User: The target is a DUF5085 domain-containing protein from Staphylococcus.

Target sequence: MNEMSYSNMMFRNVVYKEYLDFNIFELDTCAKDFYKLISEHNLKKNGPLIMAYTQVMKENMVNIELMLPVNKPLTSNENLNFRTYLCIDEMLHGRMIGEDYENQEKKVLTEIERFSKENNLKRISPYYHIINEVEGLKWIDIKVKVLEL

Starting nanobody, numbered sequentially along the chain: QVQLVESGGGLVQAGGSLRLSCAASGLTPGIGAVAWFRRAPGKEREFVAAILLWLGFTYYADSVKGRFTISRDHAKNTVSLQMNSLRPEDTAVYYCAARRARGFSLSKDPEKYDYWGQGTRVTVSA

Predicted starting complex, target first:
Amino acid sequence: MNEMSYSNMMFRNVVYKEYLDFNIFELDTCAKDFYKLISEHNLKKNGPLIMAYTQVMKENMVNIELMLPVNKPLTSNENLNFRTYLCIDEMLHGRMIGEDYENQEKKVLTEIERFSKENNLKRISPYYHIINEVEGLKWIDIKVKVLEL
Amino acid sequence: QVQLVESGGGLVQAGGSLRLSCAASGLTPGIGAVAWFRRAPGKEREFVAAILLWLGFTYYADSVKGRFTISRDHAKNTVSLQMNSLRPEDTAVYYCAARRARGFSLSKDPEKYDYWGQGTRVTVSA
């Protein structure tokens, strides 16, 4: 049986930055820069960290986007972008729970790809990784927007 | 080449505490996860704790949960294992291991870790 969950992304006051032409192994560096910029603007986290690979290239090179809901709007500047809403409905949704996230990510992406093929769905967004940590409980949601062919 | 050096091992009485540290030397970009494993005499290597550096997510073996804490010192670029309420069965050689990041590279499987320290002995006496 092909069972798959749908859900929405709905976040307000989202700061974001794209990191271009990074080696995939430098993600910690990107995260440190992103949180430094947020701190420099006196912003506070008001939702999960969101990460997406916006392009995958040869030799482990990627573009990534980091996104974070924050407590107040940001006046635009050259180093950190702002949008009032990040809202996408009817997304395919998989969840990673536990300690072996690498294998769980592979399973979730494989299941999304299989379900999409079996139901004639085309992926039209990157895979968003929504990184939740609430009172010590941790999980990662993977969401992707699809359309019927 | 990354070199991992553990420190802080030694002899301690049951109920006591020790703090292990793991420092990286050399130039290797992209370390994304650090874990502690241990090997007791006559037993297989077992997972103790791990931290996924960019997210700060931590995970513990059931046998140490609540007693051990893994943490990262951003300024010194070290990872520590605080071991409280030590028991004789915690006696082992403790190894620091590190793995290159690929987003969510955290694993309990020692074969997934690329770099290993030499180990530091912890002995907990009754």
């Amino acid at each position: 049986m092909n069972e798959m969950s749908y859900s929405n992304m709905m976040f307000r006051n989202v700061v974001y930055k794209e990191y271009l032409d990074f080696n995939i192994f430098e993600l910690d560096t990107c995260a440190k820069d992103f949180y430094k910029l947020i701190s420099e603007h006196n912003l506070k986290k008001n939702g999960p960290l969101i990460m997406a690979y916006t392009q995958v290239m040869k030799e482990n090179m990627v573009n990534i986007e980091l996104m974070l809901p924050v407590n107040k709007p940001l006046t635009s500047n050259e180093n950190l972008n702002f949008r009032t809403y990040l809202c996408i409905d009817e997304m395919l949704h998989g969840r990673m729970i536990g300690e072996d996230y690498e294998n769980q990510e592979k399973k979730v992406l494989t299941e999304i790809e299989r379900f999409s093929k079996e139901n004639n769905l085309k992926r039209i967004s990157p895979y968003y990784h929504i990184i939740n940590e609430v009172e010590g409980l941790k999980w990662i949601d993977i969401k992707v927007k699809v359309l019927e062919l | 080449q990354v070199q991992l050096v553990e420190s802080g091992g030694g002899l301690v009485q049951a109920g006591g505490s020790l703090r292990l540290s793991c420092a990286a030397s050399g130039l290797t970009p992209g370390i994304g996860a650090v874990a502690w494993f241990r090997r007791a005499p006559g037993k297989e290597r077992e997972f103790v704790a791990a931290i996924l550096l960019w997210l700060g997510f931590t995970y513990y073996a059931d046998s140490v949960k609540g007693r051990f804490t893994i943490s990262r010192d951003h300024a010194k670029n070290t990872v520590s294992l605080q071991m409280n309420s030590l028991r004789p069965e915690d006696t082992a050689v403790y190894y620091c291991a590190a793995r290159r990041a690929r987003g969510f590279s955290l694993s309990k499987d020692p074969e997934k870790y690329d770099y290993w320290g030499q180990g530091t002995r912890v002995t907990v006496s009754a």

Expert: All structures and binding outcomes here are computed by a model, and none is measured.

User: What does the swap F57I do in the binder's CDR2?

Expert: Phe57 rests against the target's Tyr101, Ile131, Lys138 and Ile140. With isoleucine there, predicted binding is far weaker, so the starting design remains the baseline. The variant has no reliable modelled pose, but a smaller, branched side chain may cover this largely hydrophobic patch less well than a ring.

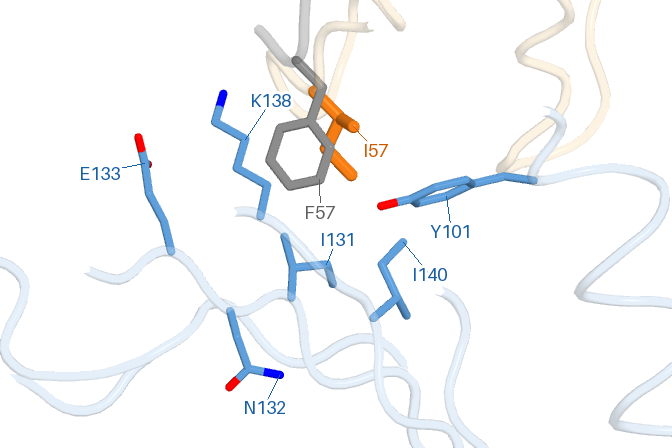
F57I, with the old side chain gray, the new one orange, and target residues including Tyr101, Ile131 and Ile140 blue. Throughout, dashed lines are the polar contacts of just the one model drawn; the text goes by what most predictions agree on, which may be fewer bonds.

User: What about G56F in CDR2 with F104W in CDR3?

Expert: Gly56 only grazes target Lys138. Phe104 sits among the target's Met51, Met96, Tyr101, Glu105, His129 and Ile140, and shares a backbone hydrogen bond with target Glu102. The pair comes out far behind in the prediction and is dropped. It cannot be placed with confidence. Both swaps add bulk, so crowding at either site is plausible.

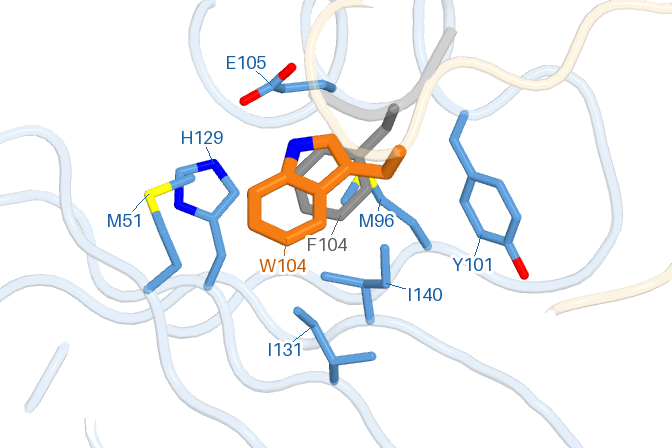
F104W among target Met51, Met96, Tyr101 and His129.

User: And G30I in CDR1 with K108R in CDR3?

Expert: Gly30 brushes target Phe25, while Lys108 lies against target Glu99 and forms a salt bridge with it. Predicted affinity rises, and both swaps enter the baseline. Ile30 lightly touches target Phe25 and Glu26, and Arg108 keeps the bridge. Binder Ser105 now meets target Glu102, while binder Phe104 loses its bond to that residue and its contact with target Met96. Extra hydrophobic surface or arginine's broader charged group could help, though this variant cannot separate them.

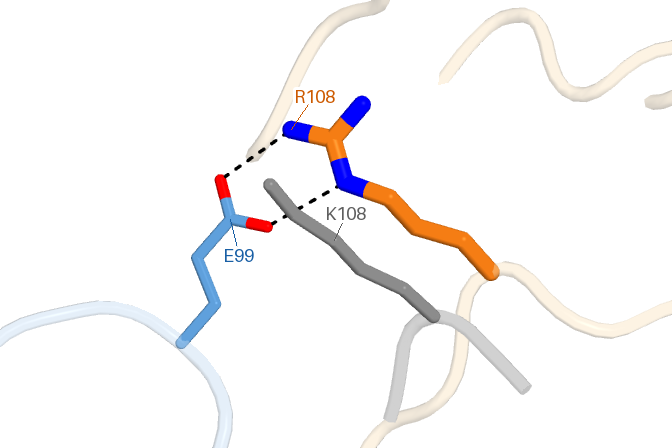
K108R beside target Glu99.

User: How does F57I fare on this baseline?

Expert: Here Phe57 contacts the target's Tyr101, Ile131, Glu133 and Lys138. Predicted affinity falls sharply, and phenylalanine stays. No dependable pose emerges, and the missing ring surface is again a possible cause.

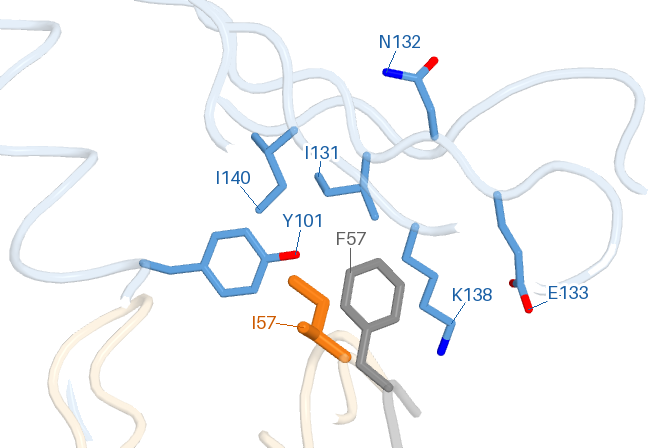
F57I near target Tyr101, Ile131, Glu133 and Lys138.

User: What happens with P29S in CDR1?

Expert: Pro29 leans on Glu26 in a target loop. The variant comes out ahead in the prediction and becomes the baseline. Ser29 only skims target Phe25, Glu26 and Thr29, but binder Ile30 settles against Phe25, and binder Arg99 gains a salt bridge to target Glu102. Removing proline's backbone constraint may let CDR1 seat the neighboring isoleucine better.

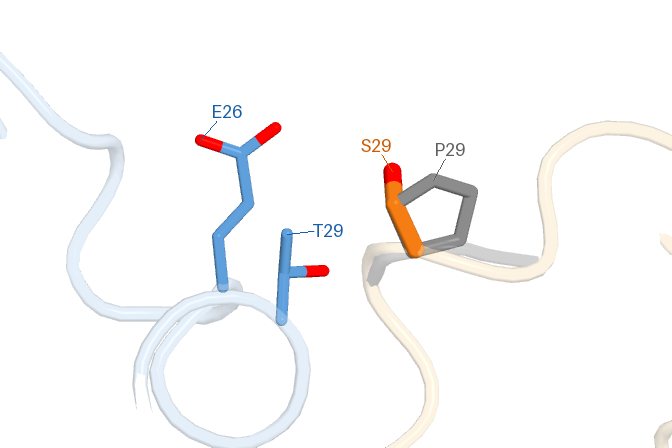
P29S beside target Glu26 and Thr29.

User: With Ser29 in the binder, what does F57I do?

Expert: Phe57 still lies against target Tyr101, Ile131, Glu133 and Lys138. Predicted binding is much weaker, leaving the baseline unchanged. There is no trustworthy pose to inspect, but the altered CDR1 apparently does not make up for losing the ring.

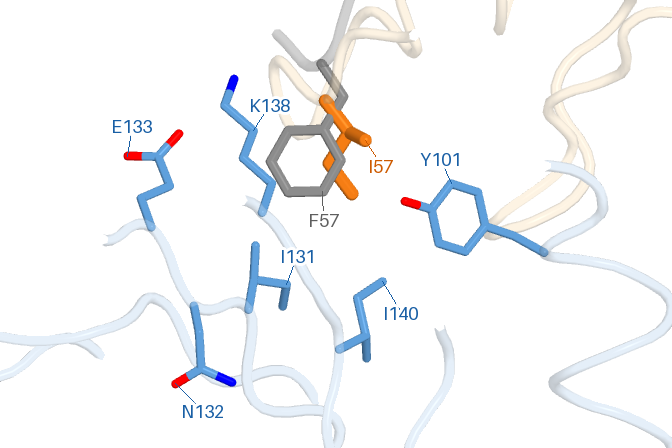
F57I with target Tyr101, Ile131, Lys138 and Ile140.

User: What about combining F57Y, T58S, F104H and R108N?

Expert: In CDR2, Phe57 covers that same patch and Thr58 has a backbone hydrogen bond with target Lys138. In CDR3, Phe104 contacts target Met51, Tyr101, Glu105, His129 and Ile140, and Arg108 pairs with target Glu99. Predicted affinity falls steeply, so none is kept. The pose is uncertain. Making two hydrophobic rings more polar while removing a positive charge could be costly, but no single swap can be blamed.

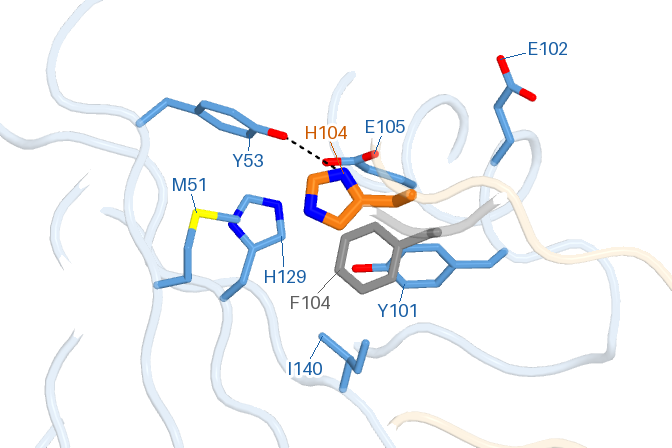
F104H among target Met51, Tyr101, Glu105 and His129.

User: And I30F, W54Y, T58E and R100W, spread over all three CDRs?

Expert: Ile30 and Arg100 both rest on target Phe25, and Thr58 bonds to target Lys138. Trp54 lies against Leu27, Asp28 and Ala31 of a target helix and Leu49 and Met51 of a target strand, with a backbone hydrogen bond to Asp28. This set comes out far behind in the prediction and is discarded. Without a credible pose, the cause is open. Tyrosine may underfill the tryptophan's site, or two new rings may crowd Phe25.

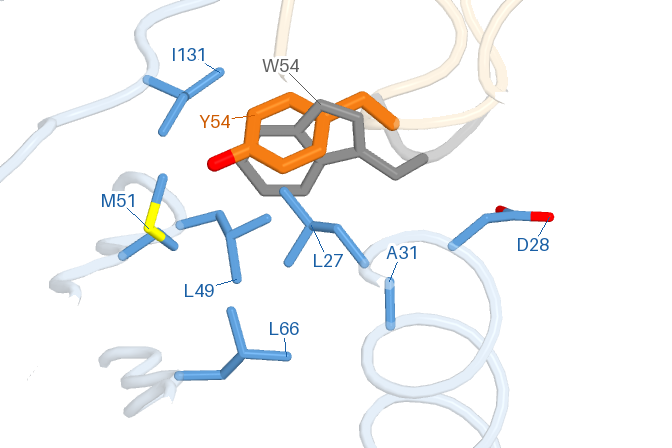
W54Y near target Leu27, Asp28, Ala31 and Met51, with the variant laid onto the earlier design's pose.

User: What do S29P, V34M, W54F and A101G do together?

Expert: Ser29 skims target Phe25, Glu26 and Thr29, while Val34, also in CDR1, has no lasting target contact. Trp54 occupies its site between helix and strand, and Ala101 in CDR3 grazes target Ile24 and Phe25. Predicted binding is far weaker, and the baseline holds.

The binder shifts. Phe54 meets target Leu27, Met51 and Tyr101, Gly101 brushes target Phe25 and Glu102, and Pro29 and Met34 make no steady contact. Binder Leu53 gains a backbone bond with target Asp28, and binder Leu55 moves from target Ile131 to Leu27 and Ala31. Binder Phe57 loses target Tyr101, and Thr58 loses its bond to target Lys138. The smaller ring may pull CDR2 out of register, though the other swaps could contribute.

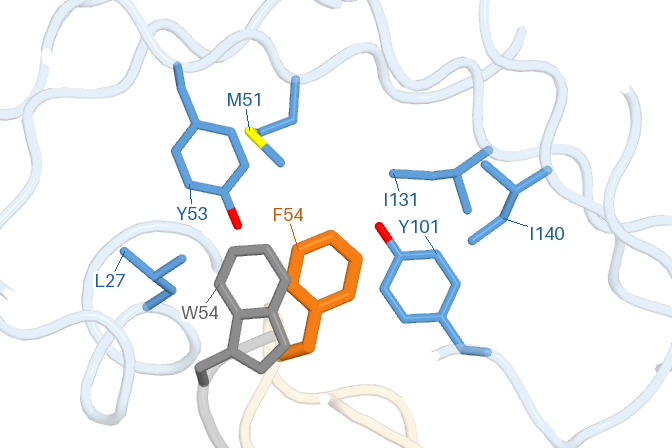
W54F near target Leu27, Met51 and Tyr101, with the old binder laid onto the new pose.

User: What does I30G do alone?

Expert: Ile30 sits against target Phe25. Predicted affinity falls, so isoleucine stays. Gly30 hardly reaches that ring, and binder Arg102 loses a hydrogen bond to target Asn60. Because this swap is isolated, it suggests that a hydrophobic side chain beside Phe25 helps this baseline.

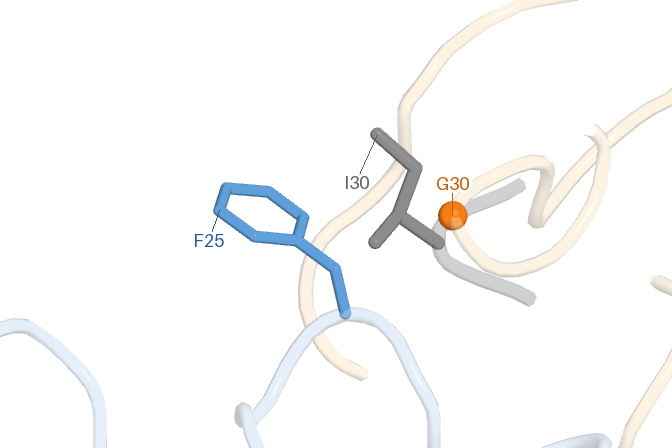
I30G beside target Phe25.

User: How about V34M with F57I?

Expert: Val34 has no steady partner on the target, while Phe57 touches target Tyr101, Ile131, Glu133 and Lys138. In the prediction the pair comes out far behind, and neither is kept. Met34 also lacks a partner, and Ile57 contacts target Tyr101 and Ile140. The binder's Gly56, Tyr59 and Asn77 gain hydrogen bonds to target Lys138, Glu99 and Lys32, respectively. However, its Ile30 loses target Phe25, Trp54 loses target Leu49, and Thr58 loses its bond to Lys138. The new polar contacts may not repay the lost hydrophobic packing.

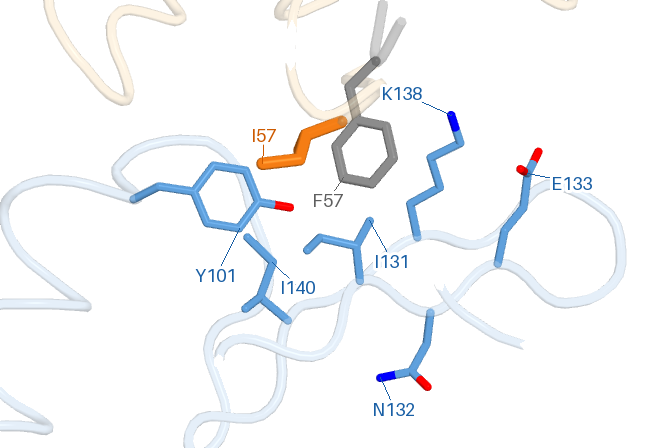
F57I near target Tyr101, Ile131 and Ile140.

User: What about W54F in CDR2 with R102F, G103L and P110Y in CDR3?

Expert: Trp54 spans target Leu27, Asp28, Ala31, Leu49 and Met51. Arg102 lies on target Ile24 and Phe25 and bonds to Asn60, Gly103 grazes target Leu27 and Tyr53, and Pro110 has no stable contact. Predicted binding is weaker, so the baseline stands.

Phe54 keeps the hydrophobic partners and adds target Leu66, but loses Asp28. Phe102 meets target Ile24, Phe25 and Glu102, Leu103 brushes target Leu27, Met51 and Tyr53, and Tyr110 finds no steady partner. Binder Leu55, Phe57 and Tyr59 gain contacts, but the Ile30 contact with target Phe25, the Arg99 bridge to target Glu102 and the Phe104 contact with target His129 disappear. Those losses may outweigh the added hydrophobic surface.

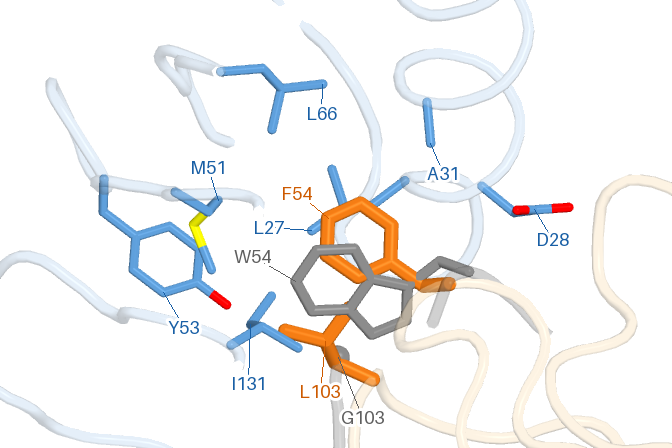
W54F and G103L near target Leu27, Met51, Tyr53 and Leu66.

User: And F57I in CDR2 with S105Y, P110E and D114K in CDR3?

Expert: Phe57 contacts target Tyr101, Ile131, Glu133 and Lys138, Ser105 only brushes target Glu102, and Pro110 and Asp114 have no stable contact. Predicted binding is stronger, and all four swaps join the baseline.

Ile57 rests on target Tyr101 and Ile140, Tyr105 lies against Glu102, and Glu110 and Lys114 have no steady target partner. Binder Trp54 trades target Ala31 and Leu49 for Tyr53 and Ile64, binder Leu55 gains target Met51, and binder Ile30 loses its packing against target Phe25. Ile57 has the same partners as in the V34M pairing, so its contacts do not explain the reversal. The CDR3 swaps probably compensate, perhaps through tyrosine's larger surface or a changed loop shape, but none is isolated.

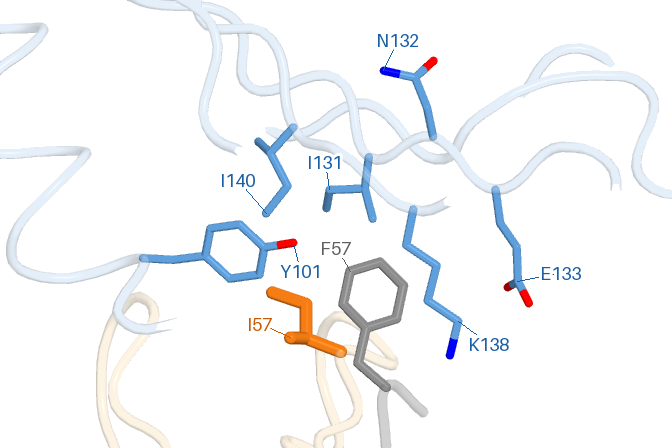
F57I among target Tyr101, Ile131, Lys138 and Ile140.

User: What does R108Y do?

Expert: Arg108 forms a salt bridge with Glu99 in a target loop. Predicted affinity falls a long way, and arginine is retained. No reliable pose results. A neutral tyrosine cannot replace the charge pairing, which is the likely cost.

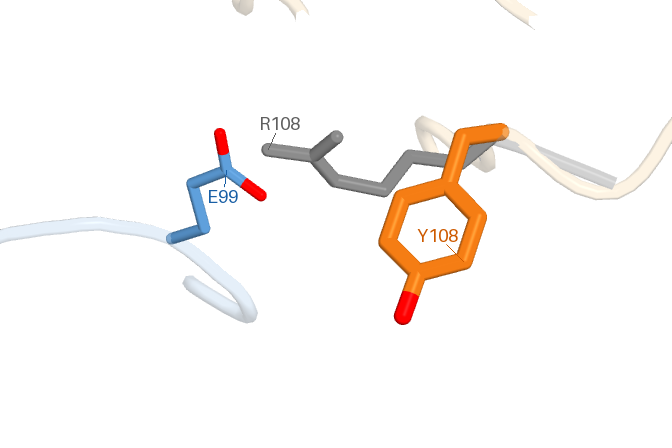
R108Y beside target Glu99, with the variant laid onto the earlier design's pose.

User: What about R100G, R102F, F104L and Y105F, all in CDR3?

Expert: Both arginines rest on target Phe25, and Arg102 also on Ile24. Phe104 contacts target Met96, Tyr101, Glu105, His129 and Ile140, and Tyr105 meets target Glu102. The variant comes out far behind in the prediction and is not kept. Its placement is unresolved. Losing two positive charges near an acidic surface could matter, as could shrinking residue 104.

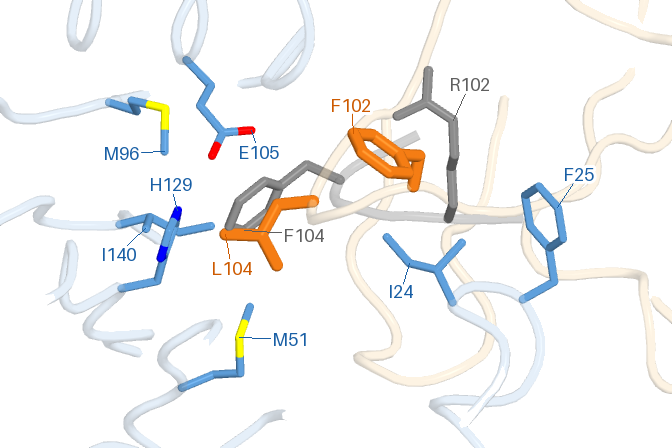
F104L and R102F near target Ile24, Phe25, Met96 and His129.

User: Which design is best overall?

Expert: The baseline carrying P29S, G30I, F57I, S105Y, K108R, P110E and D114K. Its predicted binding is far stronger than the starting design's, and its interface is modelled with confidence.

Final sequence: QVQLVESGGGLVQAGGSLRLSCAASGLTSIIGAVAWFRRAPGKEREFVAAILLWLGITYYADSVKGRFTISRDHAKNTVSLQMNSLRPEDTAVYYCAARRARGFYLSRDEEKYKYWGQGTRVTVSA

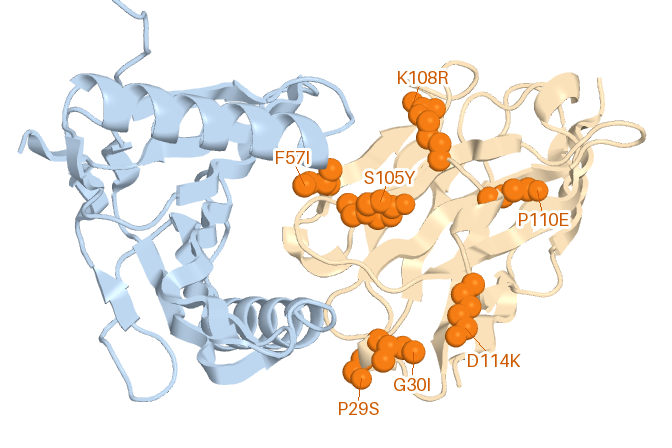
The whole final complex, with the target pale blue, the binder pale orange, and side chains that differ from the start as orange spheres.

User: What does this target want from a binder?

Expert: The predictions favor two aromatic anchors: binder Trp54 against target Leu27, Met51, Tyr53 and Ile64, and binder Phe104 among target Met96, Tyr101, His129 and Ile140. Every variant replacing either falls behind, though always with other swaps present. Binder position 57 suits a hydrophobic side chain against target Tyr101, with isoleucine favored only alongside S105Y, P110E and D114K.

Around these anchors, the predictions favor a positive charge at binder position 108 for target Glu99. In the final model, framework Arg72 pairs with target Asp28, binder Thr58 bonds to target Lys138, binder Tyr105 lies on target Glu102, and binder Arg100 and Arg102 cover target Phe25. In CDR1, serine is preferred to proline at 29 and isoleucine to glycine at 30, although Ile30's packing does not persist in the final model.

The predictions argue against giving up the charge at 108, making F57I alone, and combinations that resize the aromatic anchors or make them more polar.